Target, a DUF4258 domain-containing protein from Hyphomicrobiales: MSNIIPMKAPQPKKLSRQEFKNHVLKLLETGQVKVTAHLRRDHPERAISFRQIEMCLEKGTVQTDPFLNAYGNWQGEIYRHMAGQELIVVAALEWEEQVIVITAFEP

Starting binder, a nanobody: QVQLQESGGGLVQPGGSLRLSCAASGDVESIVKMGWYRQSPGKQRELVATINSLGYPNHVYSVKGRFTISRENAKNAWYLQMNSLKPEDTGVYYCHARLYDGEDSWGQGTQVTVSS

Backbone model:
């Protein structure tokens, strides 16, 4: 079996909280963010806005160790507290392609 | 859906300047990235500059220091200030928006011609 090198760097087998955040930030800076269809279809008046999600991705902290999810993507939870409001964004990395926002909620 | 309207193209001498404008309408809150692409004759459309919804700009190497992308949130608009124009900057410039569902929206293009 030949060694096929993908067009992008291979996904690492270990990823620290800081490394996860750094990759999220790189993709956010280039606008490589996608929100799942389920999150988009939730009722808007109870929904967390994309702008709130975006700020959490940018300014929040990864509080638990990231892990490889069932799809093989690195997944983490990013937490932010601002002005009496708390937000958790659950995000996965499609490695070096985009951040997938899986869900977001107020804890 | 987002609709994009470009303006500001034209004919200019080498070393001159132009300012392109793009106005967005429709579901503008869905935009995650805004940008400008260009297409020279016989070439594929290529990225020139982007600015994301948080205000982070990025410019390709060939235009860095000469072009500046900016945005005006109150008008749902972004701009490309093009200085020190060179003949190789000639092409059709397209306004672009990437939406958070992964879809792209494009303007119809505006011609920029840099010629003596």
């Amino acid at each position: 079996m030949s060694n096929i090198i993908p067009m992008k760097a291979p996904q690492p087998k270990k990823l620290s909280r800081q490394e996860f955040k750094n990759h999220v930030l790189k993709l956010l800076e280039t606008g490589q963010v996608k929100v799942t269809a389920h999150l988009r279809r939730d009722h808007p008046e109870r929904a967390i806005s994309f702008r709130q999600i975006e700020m959490c991705l940018e300014k929040g902290t990864v509080q638990t160790d990231p892990f490889l999810n069932a799809y093989g993507n690195w997944q983490g939870e990013i937490y932010r507290h601002m002005a009496g409001q708390e937000l958790i964004v659950v995000a996965a990395l499609e490695w070096e392609e985009q951040v997938i926002v899986i869900t977001a909620f107020e804890p | 859906q987002v609709q994009l309207q470009e303006s500001g193209g034209g004919l200019v001498q080498p070393g001159g300047s132009l300012r392109l404008s793009c106005a967005a309408s429709g579901d503008v809150e869905s935009i995650v990235k805004m940008g400008w692409y260009r297409q020279s004759p016989g070439k594929q459309r290529e990225l020139v500059a982007t600015i994301n919804s948080l205000g982070y700009p990025n410019h390709v190497y060939s235009v860095k220091g000469r072009f500046t992308i900016s945005r005006e949130n109150a008008k749902n608009a972004w701009y490309l200030q093009m200085n020190s124009l060179k003949p190789e900057d000639t092409g059709v410039y397209y306004c672009h928006a990437r939406l958070y569902d992964g879809e792209d929206s494009w303007g119809q293009g505006t011609q920029v011609t840099v010629s003596s």

The site on the target includes helical residues (Leu28 to Thr30, Arg40, Phe50, Glu54 and Glu58), the loop residue Gly31 and a strand from Val33 to Val35. At the start, the binder's CDR1 meets target Thr30, Gly31, Phe50 and Arg51, CDR2 meets Leu28 and three glutamates, and CDR3 meets Val35, Arg40 and Phe50. Both chains are numbered sequentially, with no antibody scheme.

All structures and binding effects here are computed, not measured in a laboratory. Each variant is made from the best design so far, called the parent, and compared with it.

## Variant 1: position 29

The binder gets tryptophan in place of Glu29 in CDR1, and the predicted outcome is a steep decline in binding. The glutamate makes a salt bridge and a backbone hydrogen bond with target Arg51, whereas the variant has no reliable pose. Losing the charge pair or adding a bulky ring could be responsible.

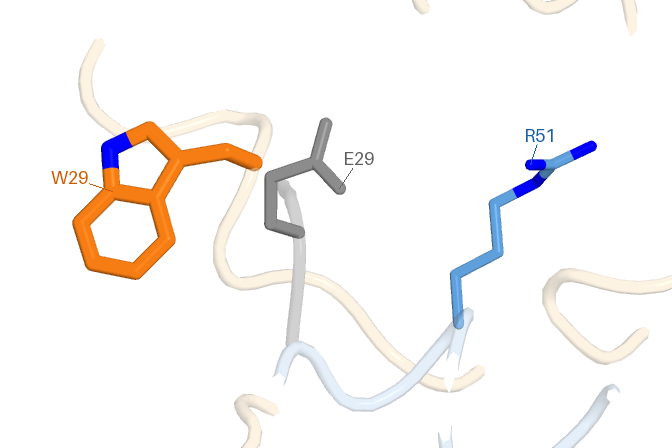
Tryptophan (orange) in place of binder Glu29 (gray), with target Arg51 (blue). Only one of the repeated predictions is pictured each time, with dashes for its possible hydrogen bonds; the description keeps to bonds found in a majority of the models.

## Variant 2: position 54

Asparagine in place of Leu54 in CDR2 is predicted to weaken binding greatly. The leucine rests against target Leu28, Glu54 and Glu58, and without it the binder cannot be placed with confidence. Glutamates have nonpolar stems as well as charged tips, so this patch may suit a hydrocarbon better than a polar amide.

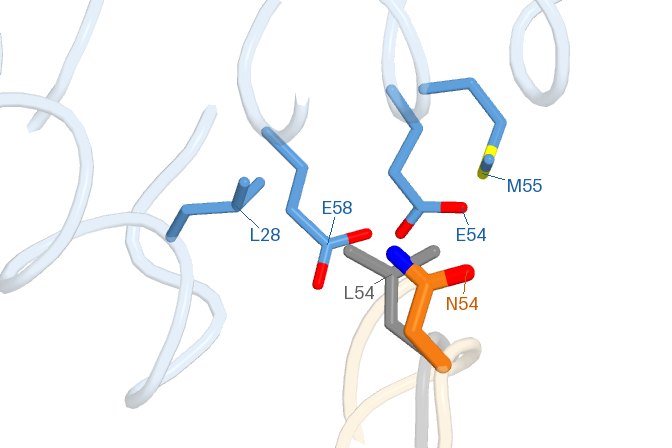
Asparagine in place of Leu54, overlaid on the parent's pose, with target Leu28, Glu54, Met55 and Glu58.

## Variant 3: position 32

With phenylalanine in place of Val32 in CDR1, the modelled hold on the target is far looser. Valine touches target Phe50, but offering that ring an aromatic partner yields no well-defined complex. There may be too little room for it.

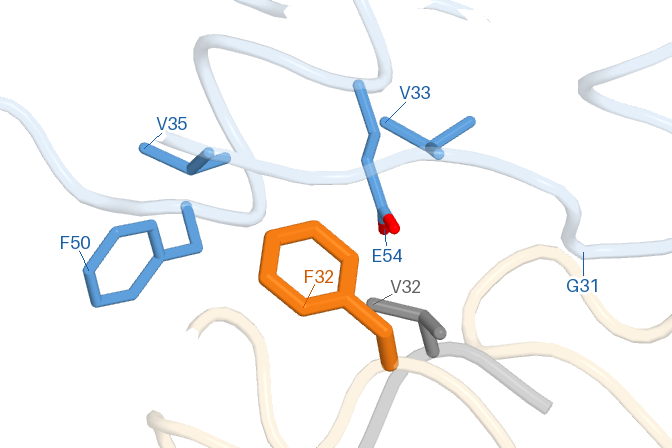
Phenylalanine in place of Val32, with target Gly31, Val33, Val35, Phe50 and Glu54.

## Variant 4: position 101

With glycine in place of Asp101 in CDR3, predicted affinity comes out far behind the parent's. The aspartate lies against target Arg40, while the variant's position is uncertain. Glycine removes the side chain and may also make the loop too flexible.

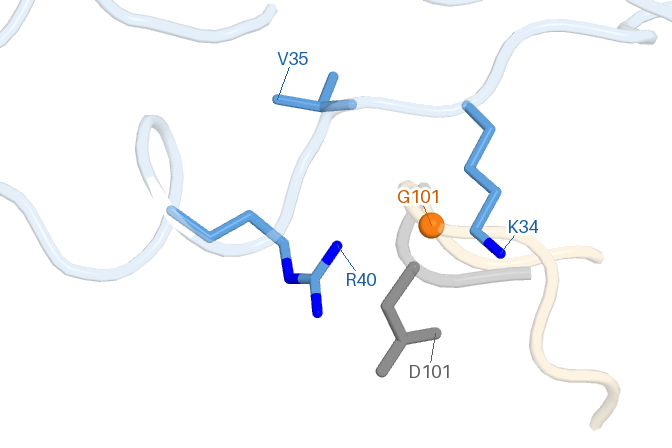
Glycine in place of Asp101, overlaid on the parent's pose, with target Lys34, Val35 and Arg40.

## Variant 5: positions 31, 32, 52 and 54

This variant has aspartate in place of Ile31, phenylalanine in place of Val32, methionine in place of Asn52 and tyrosine in place of Leu54. Its computed binding is much worse. In the parent, Ile31 hydrogen-bonds through its backbone to target Arg51, Asn52 bonds to the backbone of target Leu28, and the other two supply packing. No dependable pose remains. Phenylalanine at 32 is already harmful alone, so little can be said about the rest.

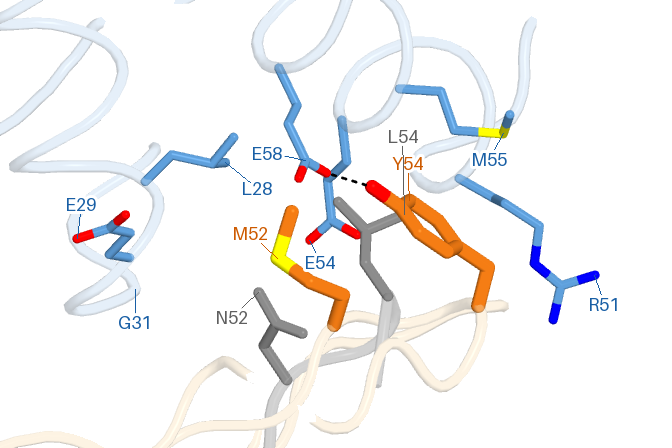
Tyrosine in place of Leu54 and methionine in place of Asn52, with target residues including Leu28, Glu54 and Glu58.

## Variant 6: position 52

Histidine in place of Asn52 in CDR2 is predicted to underperform the parent by a wide margin. The asparagine's hydrogen bond to the backbone of target Leu28 gives way to an unresolved interface. A ring may be too large this close to the target's main chain.

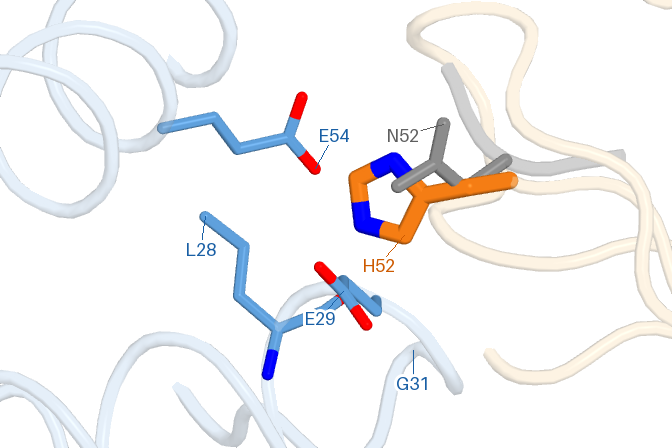
Histidine in place of Asn52, with target Leu28, Glu29, Gly31 and Glu54.

## Variant 7: positions 32, 33, 57 and 100

The binder gets asparagine in place of Val32, valine in place of Lys33, threonine in place of Pro57 and phenylalanine in place of Tyr100. Predicted binding improves, and this becomes the parent.

Position 32 trades its contact with target Phe50 for packing against Gly31 and hydrogen bonds to the backbone of target Gly31 and Val33, a job well suited to an amide. Binder Val33 still touches Gly31 but lacks the lysine's bond to the backbone of target Thr30. Phe100 keeps the main-chain hydrogen bond with target Val35 and the packing against Val35 and Phe50, and now meets Glu54 instead of Arg40. Position 57 has no stable contact before or after. The new hydrogen bonds are a plausible source of the gain, but no single substitution can be credited.

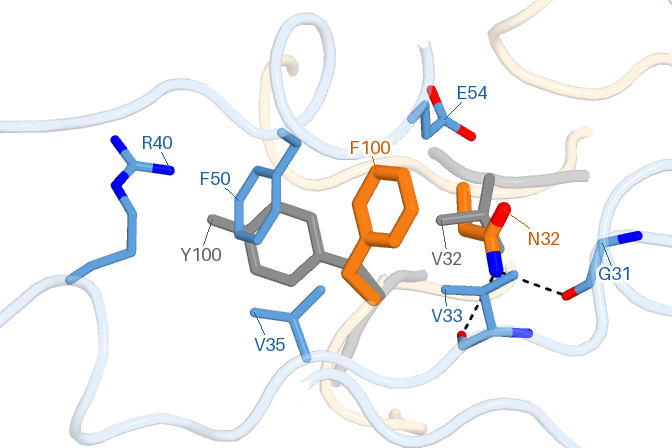
Phenylalanine in place of Tyr100 and asparagine in place of Val32, with target Gly31, Val33, Val35, Arg40, Phe50 and Glu54.

## Variant 8: position 101

Serine in place of Asp101 is predicted to leave binding about unchanged. In this parent the aspartate only grazes target Lys34 and Val35, and serine does the same, so the negative charge seems to contribute little. Asp101 stays.

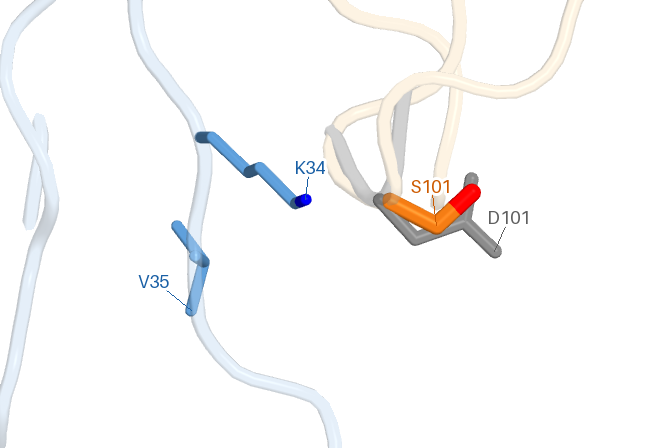
Serine in place of Asp101, with target Lys34 and Val35.

## Variant 9: position 100

With asparagine in place of Phe100, the modelled grip is much looser. The ring lies against target Val35, Phe50 and Glu54, and the variant finds no convincing pose. A small polar amide is probably a poor match for this largely nonpolar surface.

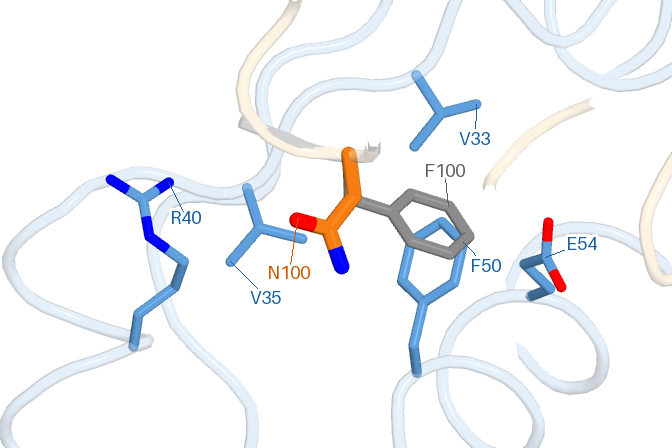
Asparagine in place of Phe100, with target Val33, Val35, Arg40, Phe50 and Glu54.

## Variant 10: positions 32, 52, 53 and 54

Here the binder has histidine in place of Asn32, tyrosine in place of Asn52, asparagine in place of Ser53 and lysine in place of Leu54. Its expected affinity falls far behind. The original residues supply hydrogen bonds to the target backbone, Ser53's bond to target Glu54, and the leucine's packing. With all of them replaced and no trustworthy model of the complex, the blame cannot be divided.

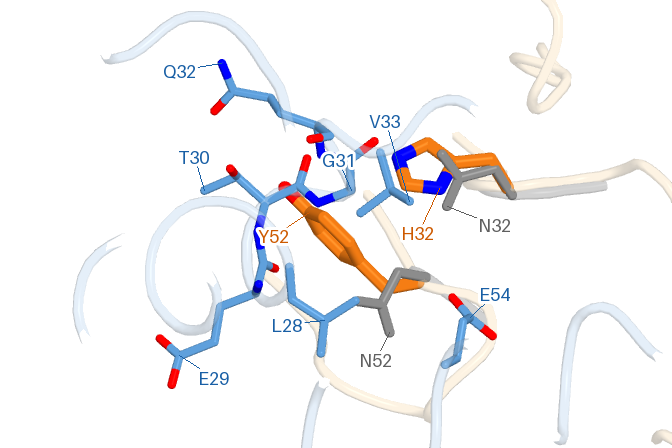
Histidine in place of Asn32 and tyrosine in place of Asn52, overlaid on the parent's pose, with target Leu28 through Val33 and Glu54.

## Variant 11: position 101

Tryptophan in place of Asp101 gives better computed binding and is carried forward. Where aspartate only brushes the target strand, the indole packs against target Val35, Arg40 and Phe50. A broad ring can cover nonpolar side chains and lie along an arginine, which likely explains the gain. Binder Asn32 stops packing against target Gly31 but keeps its hydrogen bonds.

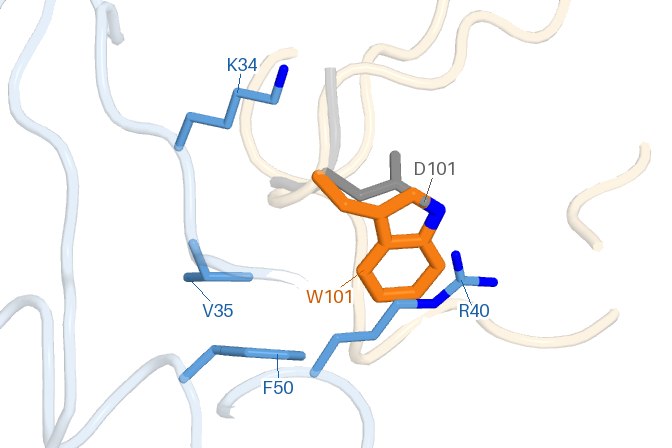
Tryptophan in place of Asp101, with target Lys34, Val35, Arg40 and Phe50.

## Variant 12: positions 32, 33, 98 and 102

This binder carries isoleucine in place of Asn32, histidine in place of Val33, tyrosine in place of Arg98 and leucine in place of Gly102. It is predicted to underperform the parent badly, and its placement is unresolved. Isoleucine cannot make Asn32's side-chain hydrogen bonds, and histidine may crowd target Gly31, where the valine sits. Arg98 and Gly102 have no consistent target contact, though changing them could reshape CDR3.

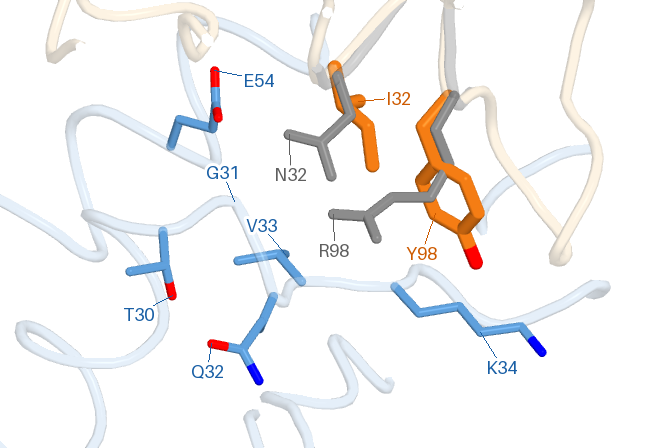
Isoleucine in place of Asn32 and tyrosine in place of Arg98, overlaid on the parent's pose, with target Thr30 through Lys34 and Glu54.

## Variant 13: position 52

The binder gets threonine in place of Asn52, and the predicted outcome is an improvement, making this the parent. The hydrogen bond to target Leu28 gives way to packing against target Thr30 and Gly31, and binder Asn58 gains a bond to the backbone of target Glu29. The compact, branched side chain may let CDR2 settle more snugly.

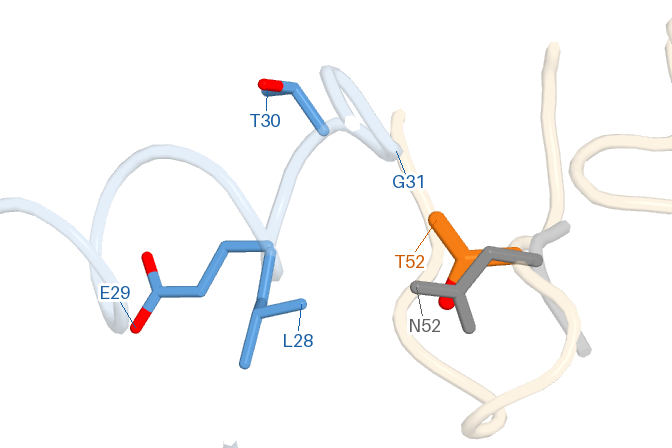
Threonine in place of Asn52, with target Leu28, Glu29, Thr30 and Gly31.

## Variant 14: position 100

Proline in place of Phe100 is predicted to weaken binding sharply. It keeps the main-chain bond to target Val35 and touches Val35 and Phe50, but misses Glu54. Binder Ser30, Thr52 and Trp101 lose contact with target Phe50, Gly31 and Val35 respectively, although Asn32 now reaches Phe50. The smaller, constrained residue appears to shift the wider interface.

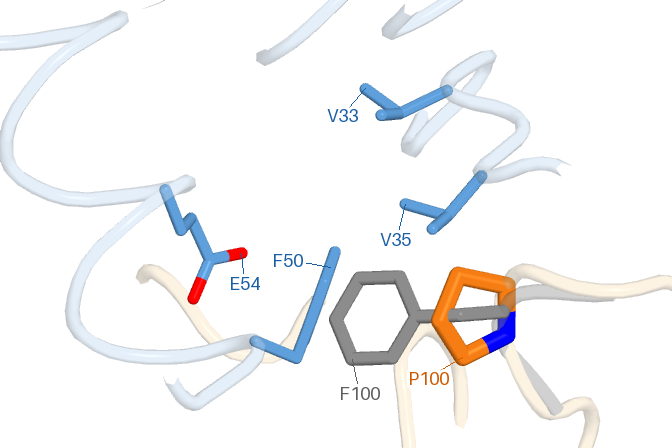
Proline in place of Phe100, with target Val33, Val35, Phe50 and Glu54.

## Variant 15: position 54

With valine in place of Leu54, the predicted hold is looser. Valine still touches target Glu54 but no longer Leu28 or Glu58, and binder Thr52 comes away from target Gly31. It has the leucine's nonpolar character but seems too short to span the patch.

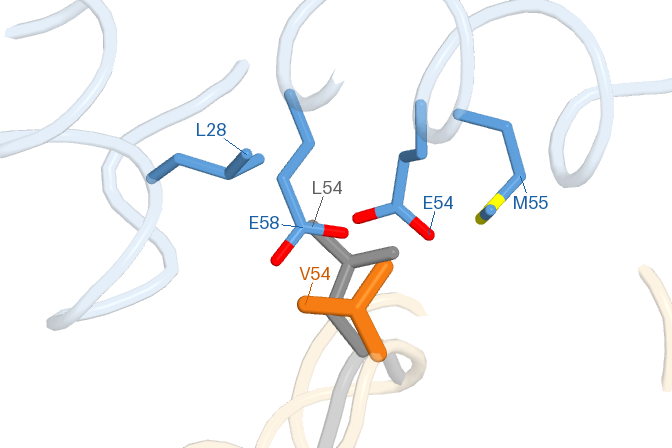
Valine in place of Leu54, with target Leu28, Glu54, Met55 and Glu58.

## Variant 16: position 32

With aspartate in place of Asn32, computed affinity comes out far behind. The bonds to the backbone of target Gly31 and Val33 disappear, a negative charge sits near target Glu54, and binder Ser30 leaves target Phe50. The two side chains are almost the same shape, so the likely causes are repulsion and the loss of a hydrogen-bond donor.

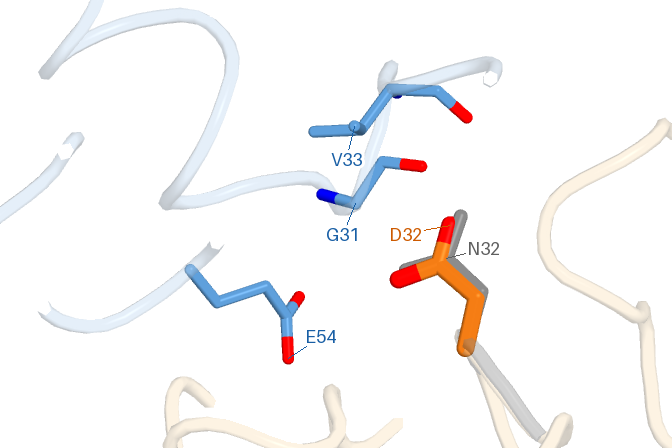
Aspartate in place of Asn32, with target Gly31, Val33 and Glu54.

## Variant 17: position 100

Valine in place of Phe100 is expected to bind worse than the parent. Like proline, it keeps the main-chain bond and the contacts with target Val35 and Phe50 but loses Glu54. Binder Trp101 comes off both Val35 and Phe50, and Ser30 comes off Phe50. New backbone bonds from binder Glu29 and Ile31 to target Arg51, and a contact from Asn32 to Phe50, do not compensate. The phenyl ring may help seat the neighbouring tryptophan.

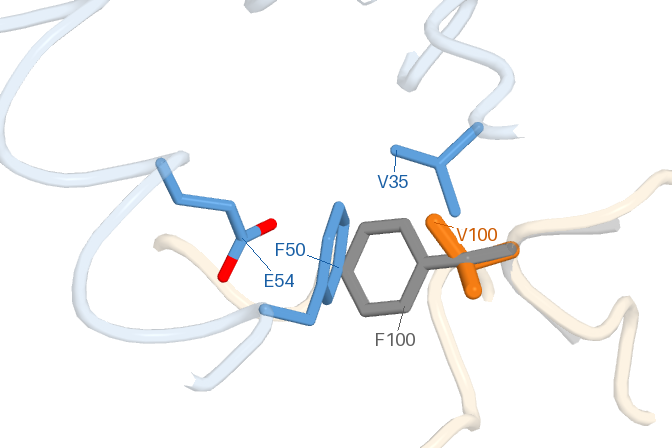
Valine in place of Phe100, with target Val35, Phe50 and Glu54.

## Variant 18: positions 32, 33, 53 and 56

The binder has arginine in place of Asn32, leucine in place of Val33, asparagine in place of Ser53 and phenylalanine in place of Tyr56. Its modelled binding falls far short of the parent's. Arg32 still bonds to the backbone of target Gly31 and Val33, and Asn53 to target Glu54. However, Leu33 only skims target Thr30 and Gly31, and Phe56, lacking a hydroxyl, keeps target Glu29 but loses its bond and packing with Glu58. Binder Ser30 and Thr52 also lose their packing. Any of these losses could contribute.

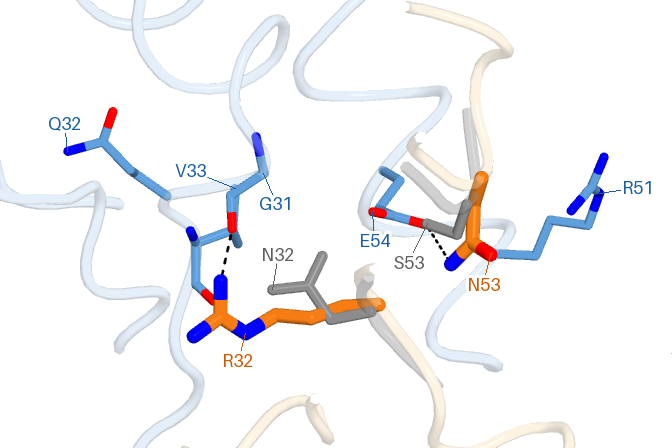
Arginine in place of Asn32 and asparagine in place of Ser53, with target Gly31, Gln32, Val33, Arg51 and Glu54.

## Variant 19: position 54

The binder gets glutamine in place of Leu54, and predicted binding declines steeply. Glutamine touches target Glu54 and hydrogen-bonds to Glu58, but gives up the packing against Leu28 and Glu58. Binder Ser30 and Thr52 also part from target Phe50 and Gly31 respectively. The new hydrogen bond apparently cannot repay the lost nonpolar contact.

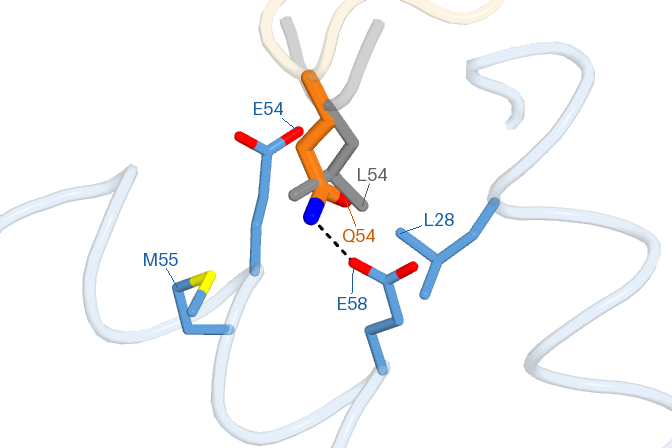
Glutamine in place of Leu54, with target Leu28, Glu54, Met55 and Glu58.

## The best design and what the target favors

Variant 13 is the best overall, with a confidently modelled interface and far better predicted binding than the start. Its substitutions give it Asn32, Val33, Thr52, Thr57, Phe100 and Trp101.

Its sequence: QVQLQESGGGLVQPGGSLRLSCAASGDVESINVMGWYRQSPGKQRELVATITSLGYTNHVYSVKGRFTISRENAKNAWYLQMNSLKPEDTGVYYCHARLFWGEDSWGQGTQVTVSS

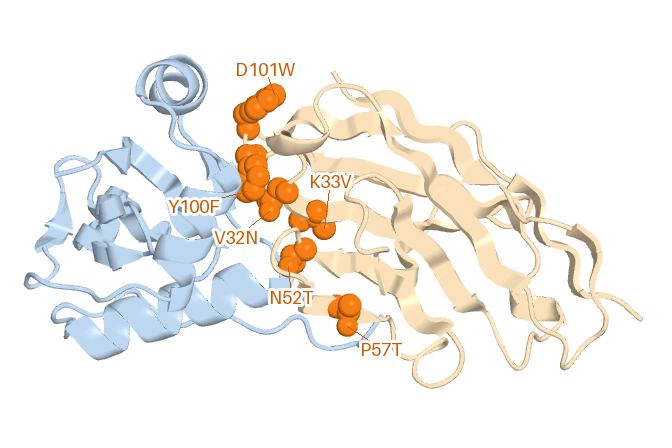
The whole final complex, with the target pale blue, the binder pale orange and the side chains that differ from the start as orange spheres.

In CDR3, the predictions favor two aromatic residues over target Val35 and Phe50: Phe100, which also pairs its backbone with the target strand, and Trp101, which extends to target Arg40. That backbone bond alone seems insufficient, since proline and valine at 100 keep it and still fare worse.

In CDR1, they favor asparagine at 32 as a compact, neutral hydrogen-bond donor to the backbone of target Gly31 and Val33. Around it, binder Ser30 touches target Phe50 and binder Val33 touches Gly31. In CDR2, they favor a small threonine at 52 against target Thr30 and Gly31, and leucine at 54 to span target Leu28, Glu54 and Glu58. Binder Ser53 and Tyr56 offer hydroxyls to those two glutamates, though neither position is tested alone.

The predictions argue against a bulky ring at 32 or 52, a negative charge at 32, polar or shorter side chains at 54 and 100 and, at least in the starting design, tryptophan at 29 or glycine at 101. Despite its many charged residues, this site appears to reward well-fitted nonpolar packing and neutral hydrogen bonds to its backbone.